Interviewer: The target is the addiction module toxin RelE: MYEIIISEKLSKKLIKLRKKNILQFNAIFKKAEEIQIDPQRYKNLRYPLNNLKRVHIDSHFVLLYSVDEETKTIILEDFIHHDFAY

The starting nanobody is: QLQLVETGGGLVKPGGSLRLSCVVSGFSIFLYAMAWVRQAPGKELEWVSSIFELRESTYYEDSVKGRFTISTDNAKNTLYLQMSSLKPEDTAVYYCARTSMFSPNYRYWGQGTQVTVSS

This is the structural model for those sequences.
């Protein structure tokens, strides 16, 4: 079973998002639960960030994460507009 | 280095109260699901209560609902368990733990603090 941790960058965004857009906030955690079940399901970014994976939260935003298979750890890295997620 | 240190245990009469503290270093307790678990002599570990401050969620095992309150002080990075109406059945070593976000999987533990409720 994979452990999920939240990067410092994402944690700051989540604190703000909880107040500004509760629907996106909740969608991130719903997607995180899906990622825990199947961490390799979603697409990688292009080189040189190809160790990051992206998944859509809604039509405009994606959640970026990485998977450490040695430690069975998922790192939720960032939440950004999809135009910046190659 | 991650560290969780429990304090506040002791001997108390039935009906009494205790407040357990867990000082955490190495990560922010605001960002992770935290739990109190306990182990009575000769028994399996029992989940007691969980809190996930980022998601504003708290949970209690049925036998402690209404008697125990889990809380945090984020400025001190400290987790608390306020226990009241204590019963002999609450006698156990109490551990503070970081739990998995979506399931009870405890990777980091404190050393525990002994709570003894005796008439």
């Amino acid at each position: 079973m994979y452990e999920i941790i939240i990067s410092e960058k994402l944690s700051k965004k989540l604190i703000k998002l909880r107040k500004k857009n509760i629907l996106q906030f909740n969608a991130i955690f719903k997607k995180a639960e899906e990622i825990q079940i199947d961490p390799q399901r979603y697409k990688n970014l292009r080189y040189p960030l190809n160790n990051l994976k992206r998944v859509h939260i809604d039509s405009h935003f994606v959640l970026l994460y990485s998977v450490d298979e040695e430690t069975k750890t998922i790192i939720l890295e960032d939440f950004i507009h999809h135009d910046f997620a190659y | 280095q991650l560290q969780l240190v429990e304090t506040g245990g002791g001997l108390v009469k039935p009906g009494g109260s205790l407040r357990l503290s867990c000082v955490v270093s190495g990560f922010s307790i605001f960002l992770y699901a935290m739990a109190w678990v306990r182990q009575a002599p000769g028994k399996e570990l029992e989940w007691v209560s969980s809190i996930f401050e980022l998601r504003e969620s708290t949970y209690y095992e049925d036998s402690v609902k209404g008697r125990f309150t889990i809380s945090t002080d984020n400025a001190k990075n400290t987790l608390y368990l306020q226990m009241s109406s204590l019963k002999p059945e609450d006698t156990a070593v109490y551990y503070c733990a970081r739990t998995s976000m979506f399931s009870p999987n405890y990777r980091y533990w404190g050393q525990g603090t002994q709570v003894t409720v005796s008439s």

Designer: All structures and binding outcomes here are predictions, with no laboratory measurements behind them.

Interviewer: Numbering each chain sequentially, what does S100L+R107F do in the binder's CDR3?

Designer: It is predicted to impair binding. Binder S100 has no stable contact, while R107 forms a salt bridge with target E3 that phenylalanine cannot make. The variant has no reliable placement, and neither replacement can be blamed alone.

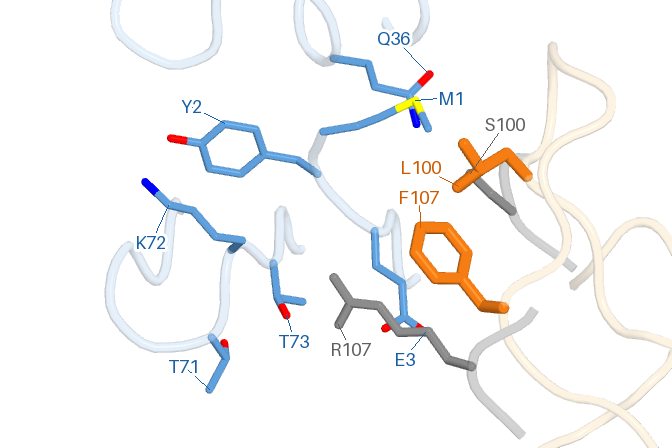
S100L+R107F near target M1, E3 and Q36, with old side chains gray, new ones orange and target residues blue. Each close-up shows one of several predicted models, with close polar atoms joined by dashes; some don't hold up in repeat predictions, and the text doesn't count them.

Interviewer: What about F102M, in the same loop?

Designer: That is expected to hurt. The binder's ring rests against target I4, A32 and E33, spanning a strand and a helix. Flexible methionine may fill that space less well, though its position is uncertain.

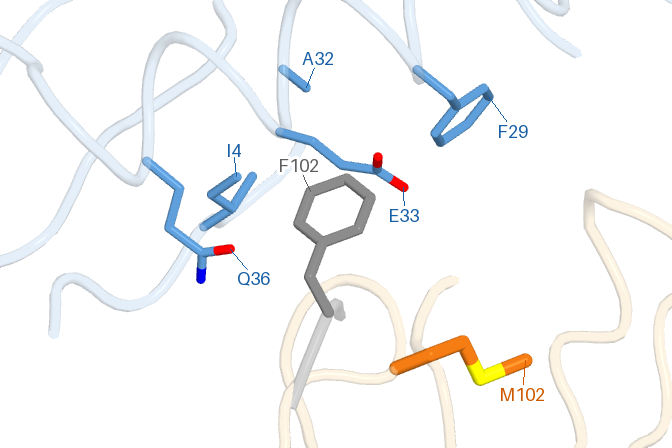
F102M beside target I4, A32 and E33.

Interviewer: And L54M+Y108N, across CDR2 and CDR3?

Designer: It ranks far lower. Binder L54 sits against hydrophobic target residues L14, F25 and F29, with a backbone hydrogen bond to R18, whereas binder Y108 only grazes target E3. Disturbing the leucine's fit is plausible, but the replacements come together and the new contacts are unclear.

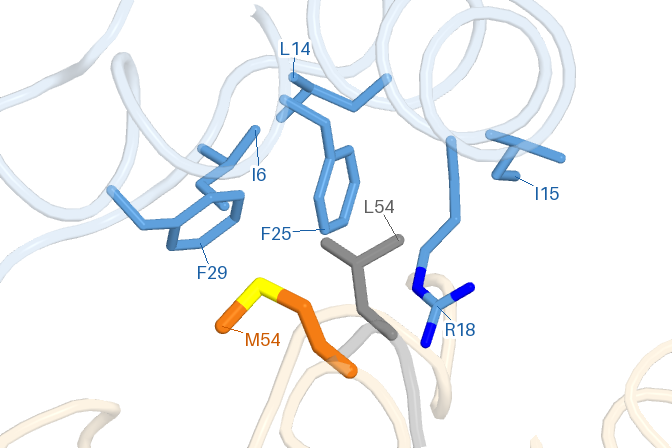
L54M among target L14, R18, F25 and F29.

Interviewer: How does F52L fare in CDR2?

Designer: It is predicted to bind worse. Binder F52 lies against target F29, and leucine probably cannot match that meeting of aromatic rings. No dependable bound arrangement emerges.

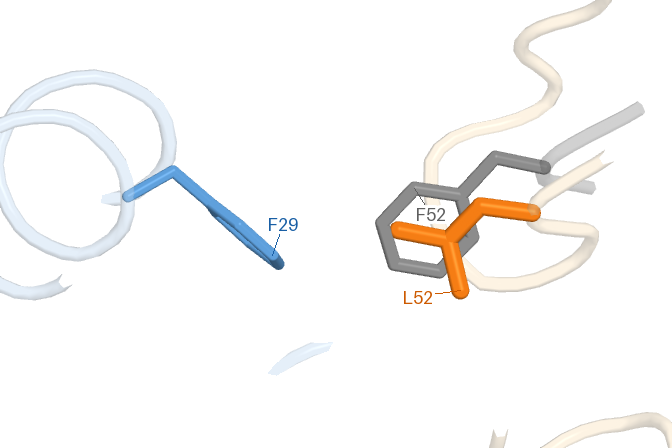
F52L beside target F29.

Interviewer: What happens with L54W+R55L?

Designer: The pair is predicted to be very damaging, leaving the binder's placement unresolved. Tryptophan may crowd the hydrophobic patch that binder L54 occupies, while leucine shortens the side chain at 55 that reaches target F29. Either could be responsible.

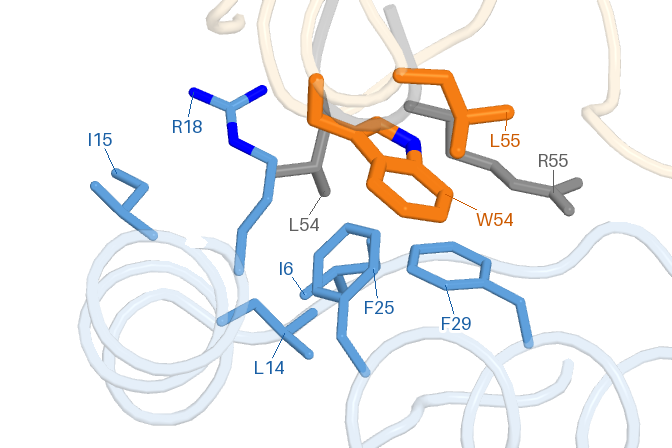
L54W+R55L laid onto the earlier design's pose, near target L14, F25 and F29.

Interviewer: And S100D+R107F?

Designer: This is predicted to improve binding greatly and becomes the best design so far. Unlike serine, binder D100 contacts target M1 and hydrogen-bonds to Q36. Binder F107 still touches target E3, without the salt bridge. Binder F102 also gains target F29, and binder N105 gains target M1. Only position 100 differs from S100L+R107F, so aspartate is favored over leucine here, perhaps because it can accept a hydrogen bond.

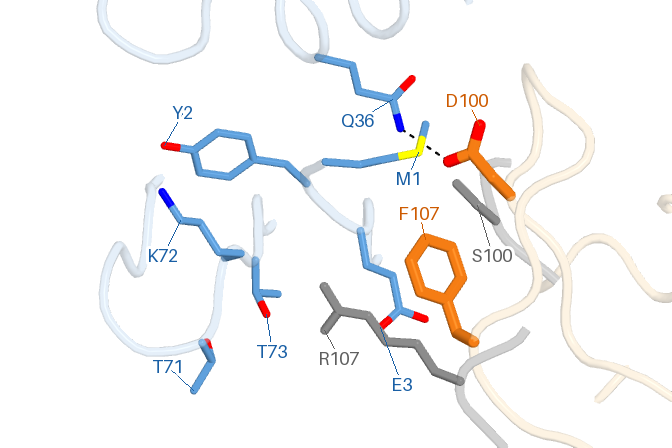
S100D+R107F near target M1, E3 and Q36.

Interviewer: Building on that, what does Y106I do in CDR3?

Designer: It ranks higher and is carried forward. Neither residue holds a steady contact with the target, so the effect appears indirect. Binder Y108 gains a hydrogen bond to target E3, possibly because the loop settles differently.

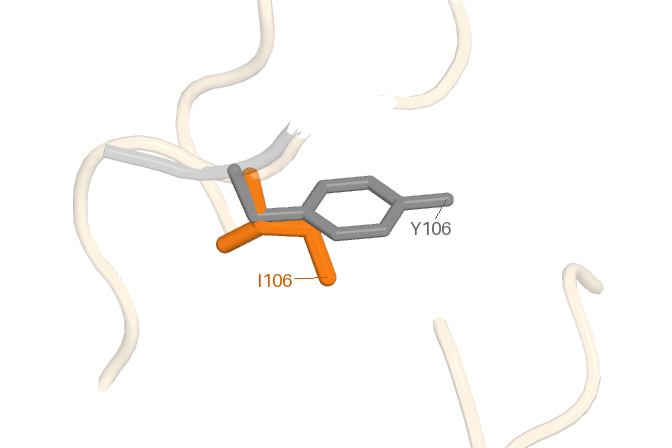
Y106I, with no target residue close enough to draw.

Interviewer: What about R55A+Y108R?

Designer: That is expected to hurt badly. In the best design so far, binder R55 lies against target F25 and F29, and binder Y108 hydrogen-bonds to target E3. Alanine lacks arginine's reach, and any attraction between R108 and the acidic target residue apparently fails to compensate. Without a trustworthy structure, the cause stays open.

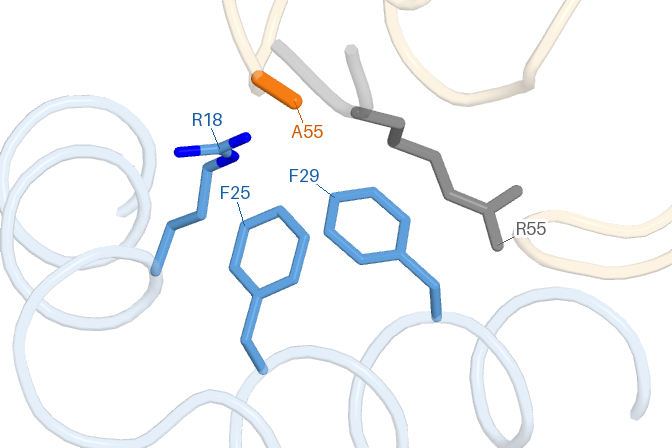
R55A near target R18, F25 and F29.

Interviewer: In CDR1, how does Y32H compare?

Designer: It is predicted to be tolerated, ranking about level, and is not kept. Tyrosine only brushes target I4, I5 and I6, and histidine brushes I5. The salt bridge from binder E56 to target R18 disappears, as does binder Y108's hydrogen bond, suggesting that neither is essential.

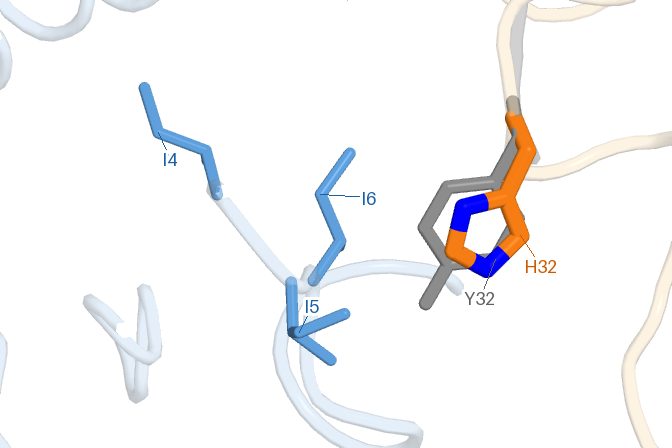
Y32H beside target I4, I5 and I6.

Interviewer: And D100H?

Designer: Predicted binding is about unchanged, so aspartate stays. Histidine touches target M1 and Q36, trading the hydrogen bond to Q36 for one to the backbone of target Y2. Hydrogen bonding may therefore matter more here than negative charge.

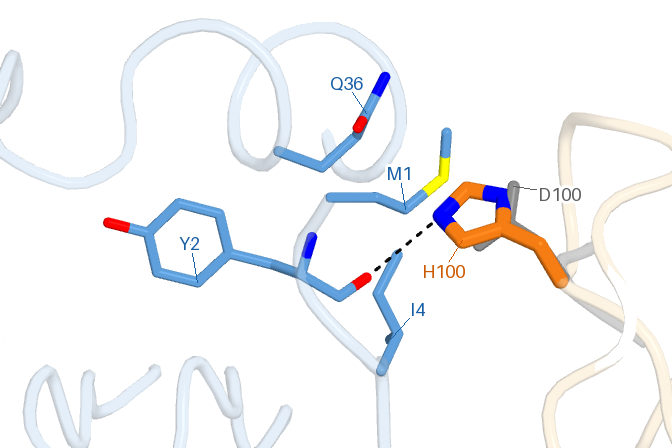
D100H near target M1, Y2 and Q36.

Interviewer: What does F52I do?

Designer: It is predicted to bind far worse. Isoleucine loses the contact with target F29. Binder L54 also lets go of target L14, and binder M101 of target I4. Together with F52L, this suggests that the ring supports the wider interface in a way branched aliphatic side chains cannot.

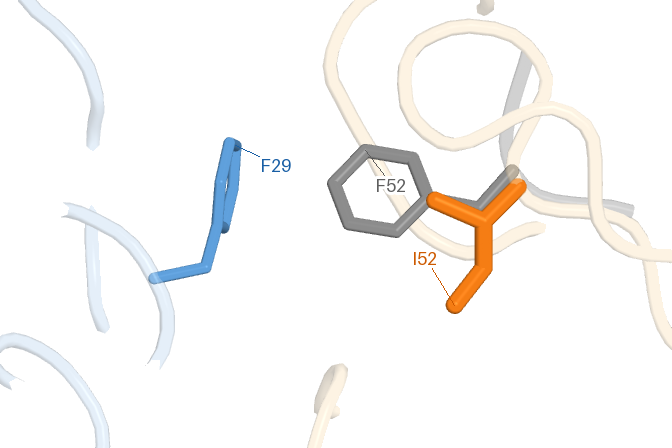
F52I beside target F29.

Interviewer: Further along CDR2, what about E56G?

Designer: It ranks lower. Glutamate lies against target R18 and pairs with its charge, while glycine scarcely reaches it. Binder R55 also loses target F25, and binder Y108 its hydrogen bond. Since Y32H sheds the salt bridge without penalty, lost packing or a looser loop seems the likelier cause.

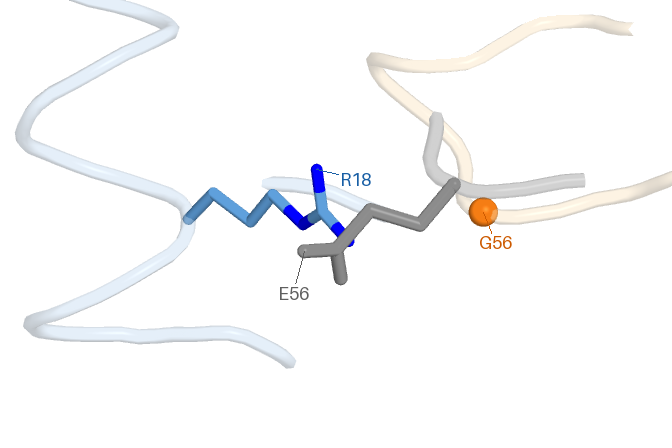
E56G beside target R18.

Interviewer: And F102R?

Designer: It is predicted to impair binding severely. Binder F102 now nestles among target I4, F29, A32 and E33. Arginine yields no reliable placement, and probably suits this largely nonpolar site poorly despite the nearby glutamate.

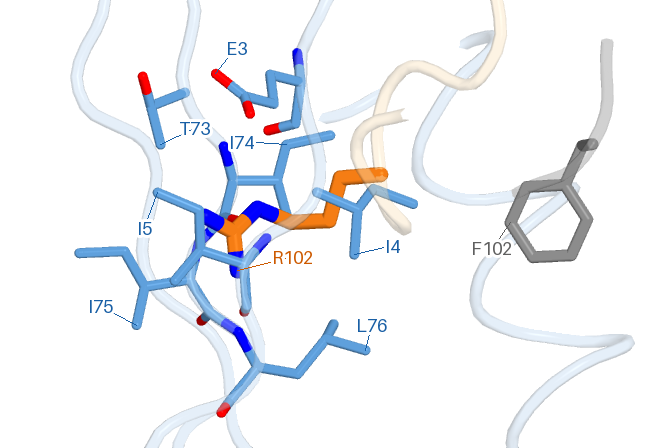
F102R laid onto the earlier design's pose, near target E3, I4, I5 and I74.

Interviewer: How about F107Y?

Designer: It ranks about the same, and phenylalanine is retained. Tyrosine keeps the contact with target E3 but loses M1, while binder M101 picks up target I6. The added hydroxyl brings no evident benefit.

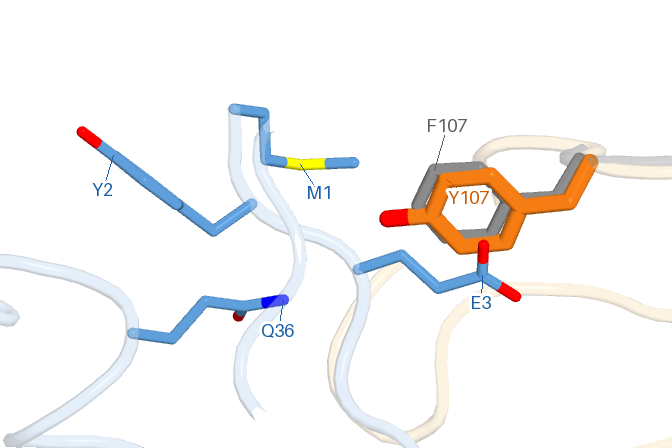
F107Y near target M1, Y2 and E3.

Interviewer: What happens with Y32S?

Designer: It is predicted to be advantageous and joins the best design so far. Serine gives up tyrosine's faint contacts with the target strand, but binder R98 gains a hydrogen bond to the backbone of target I4. A small residue may leave room for that bond where tyrosine and histidine do not.

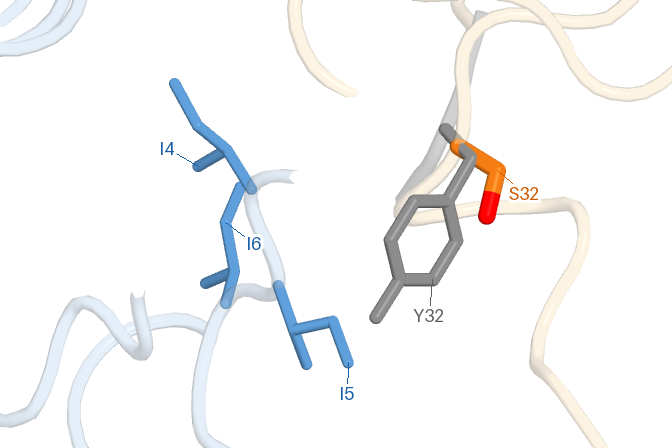
Y32S beside target I4, I5 and I6.

Interviewer: And R55S?

Designer: That ranks much lower. Serine touches target F25 but no longer F29. Binder L54 loses both rings, and binder R98 loses its bond to target I4. Arginine's long hydrocarbon stem probably helps seat CDR2 on the aromatic patch.

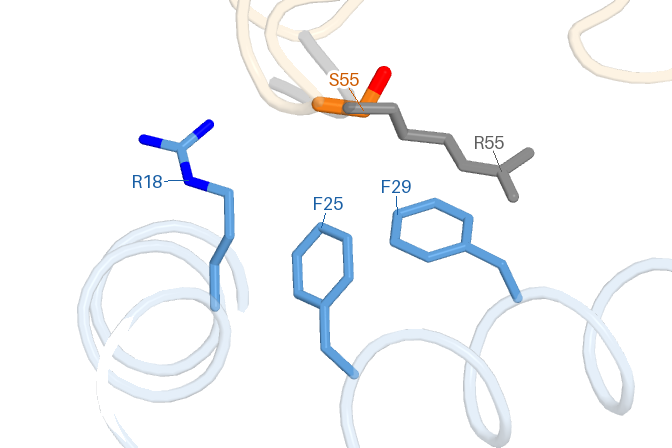
R55S near target R18, F25 and F29.

Interviewer: What about L54Y+Y108N?

Designer: The variant is predicted to bind much worse, with no convincing bound structure. Tyrosine may be too bulky or polar for the leucine's place against target L14, F25 and F29, and asparagine may be too short to reach target E3. Their effects cannot be separated.

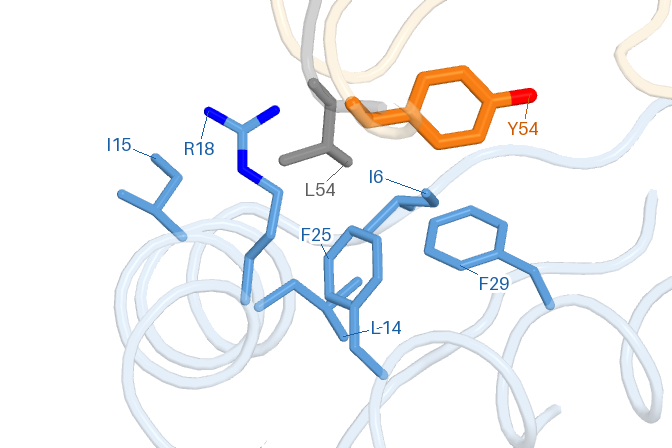
L54Y among target L14, R18, F25 and F29.

Interviewer: And E56L+D100S?

Designer: It is expected to hurt. Leucine preserves the packing against target R18, but serine loses target M1 and the hydrogen bond to Q36, which it only skims. That points toward position 100, although neither replacement is seen alone.

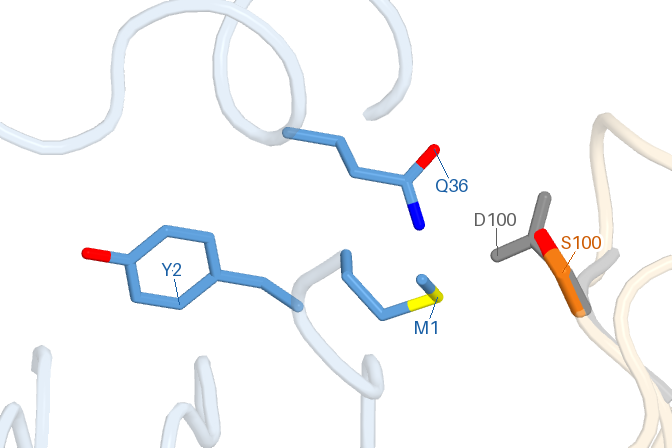
D100S near target M1, Y2 and Q36.

Interviewer: Which design ranks highest overall?

Designer: The one carrying Y32S+S100D+Y106I+R107F, which is predicted to bind far better than the start and has a confidently modelled interface.

Its sequence is: QLQLVETGGGLVKPGGSLRLSCVVSGFSIFLSAMAWVRQAPGKELEWVSSIFELRESTYYEDSVKGRFTISTDNAKNTLYLQMSSLKPEDTAVYYCARTDMFSPNIFYWGQGTQVTVSS

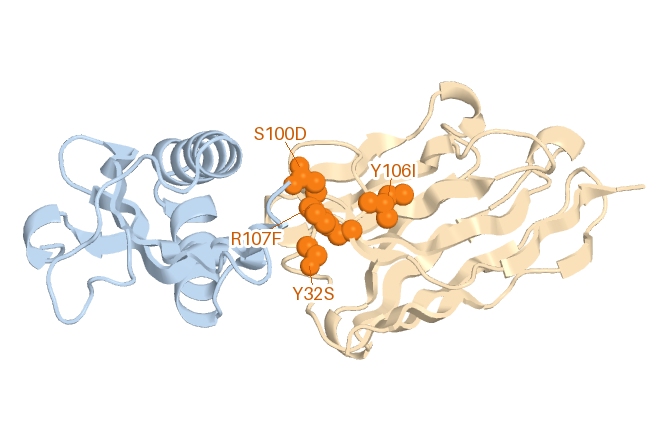
The whole final complex, with the target pale blue, the binder pale orange and side chains that differ from the start as orange spheres.

Interviewer: What does this target want from a binder?

Designer: The predictions favor close nonpolar packing around target F29, supplied by the binder's aromatic F52 and F102, along with L54, M101 and the long R55. Binder F30 and L31 cover target I15 and S11, while CDR2 meets target R18 through backbone hydrogen bonds and the side chain at 56.

Near the target's N-terminus, they favor a hydrogen-bonding aspartate or histidine at binder position 100. Binder R98 and Y108 engage target E3, with either phenylalanine or tyrosine alongside at binder position 107. Serine at 32 and isoleucine at 106 seem to help indirectly.

They argue against removing the rings at 52 or 102, shortening 55, or putting glycine at 56. Keeping leucine at 54 also looks prudent, though every replacement there comes paired with another.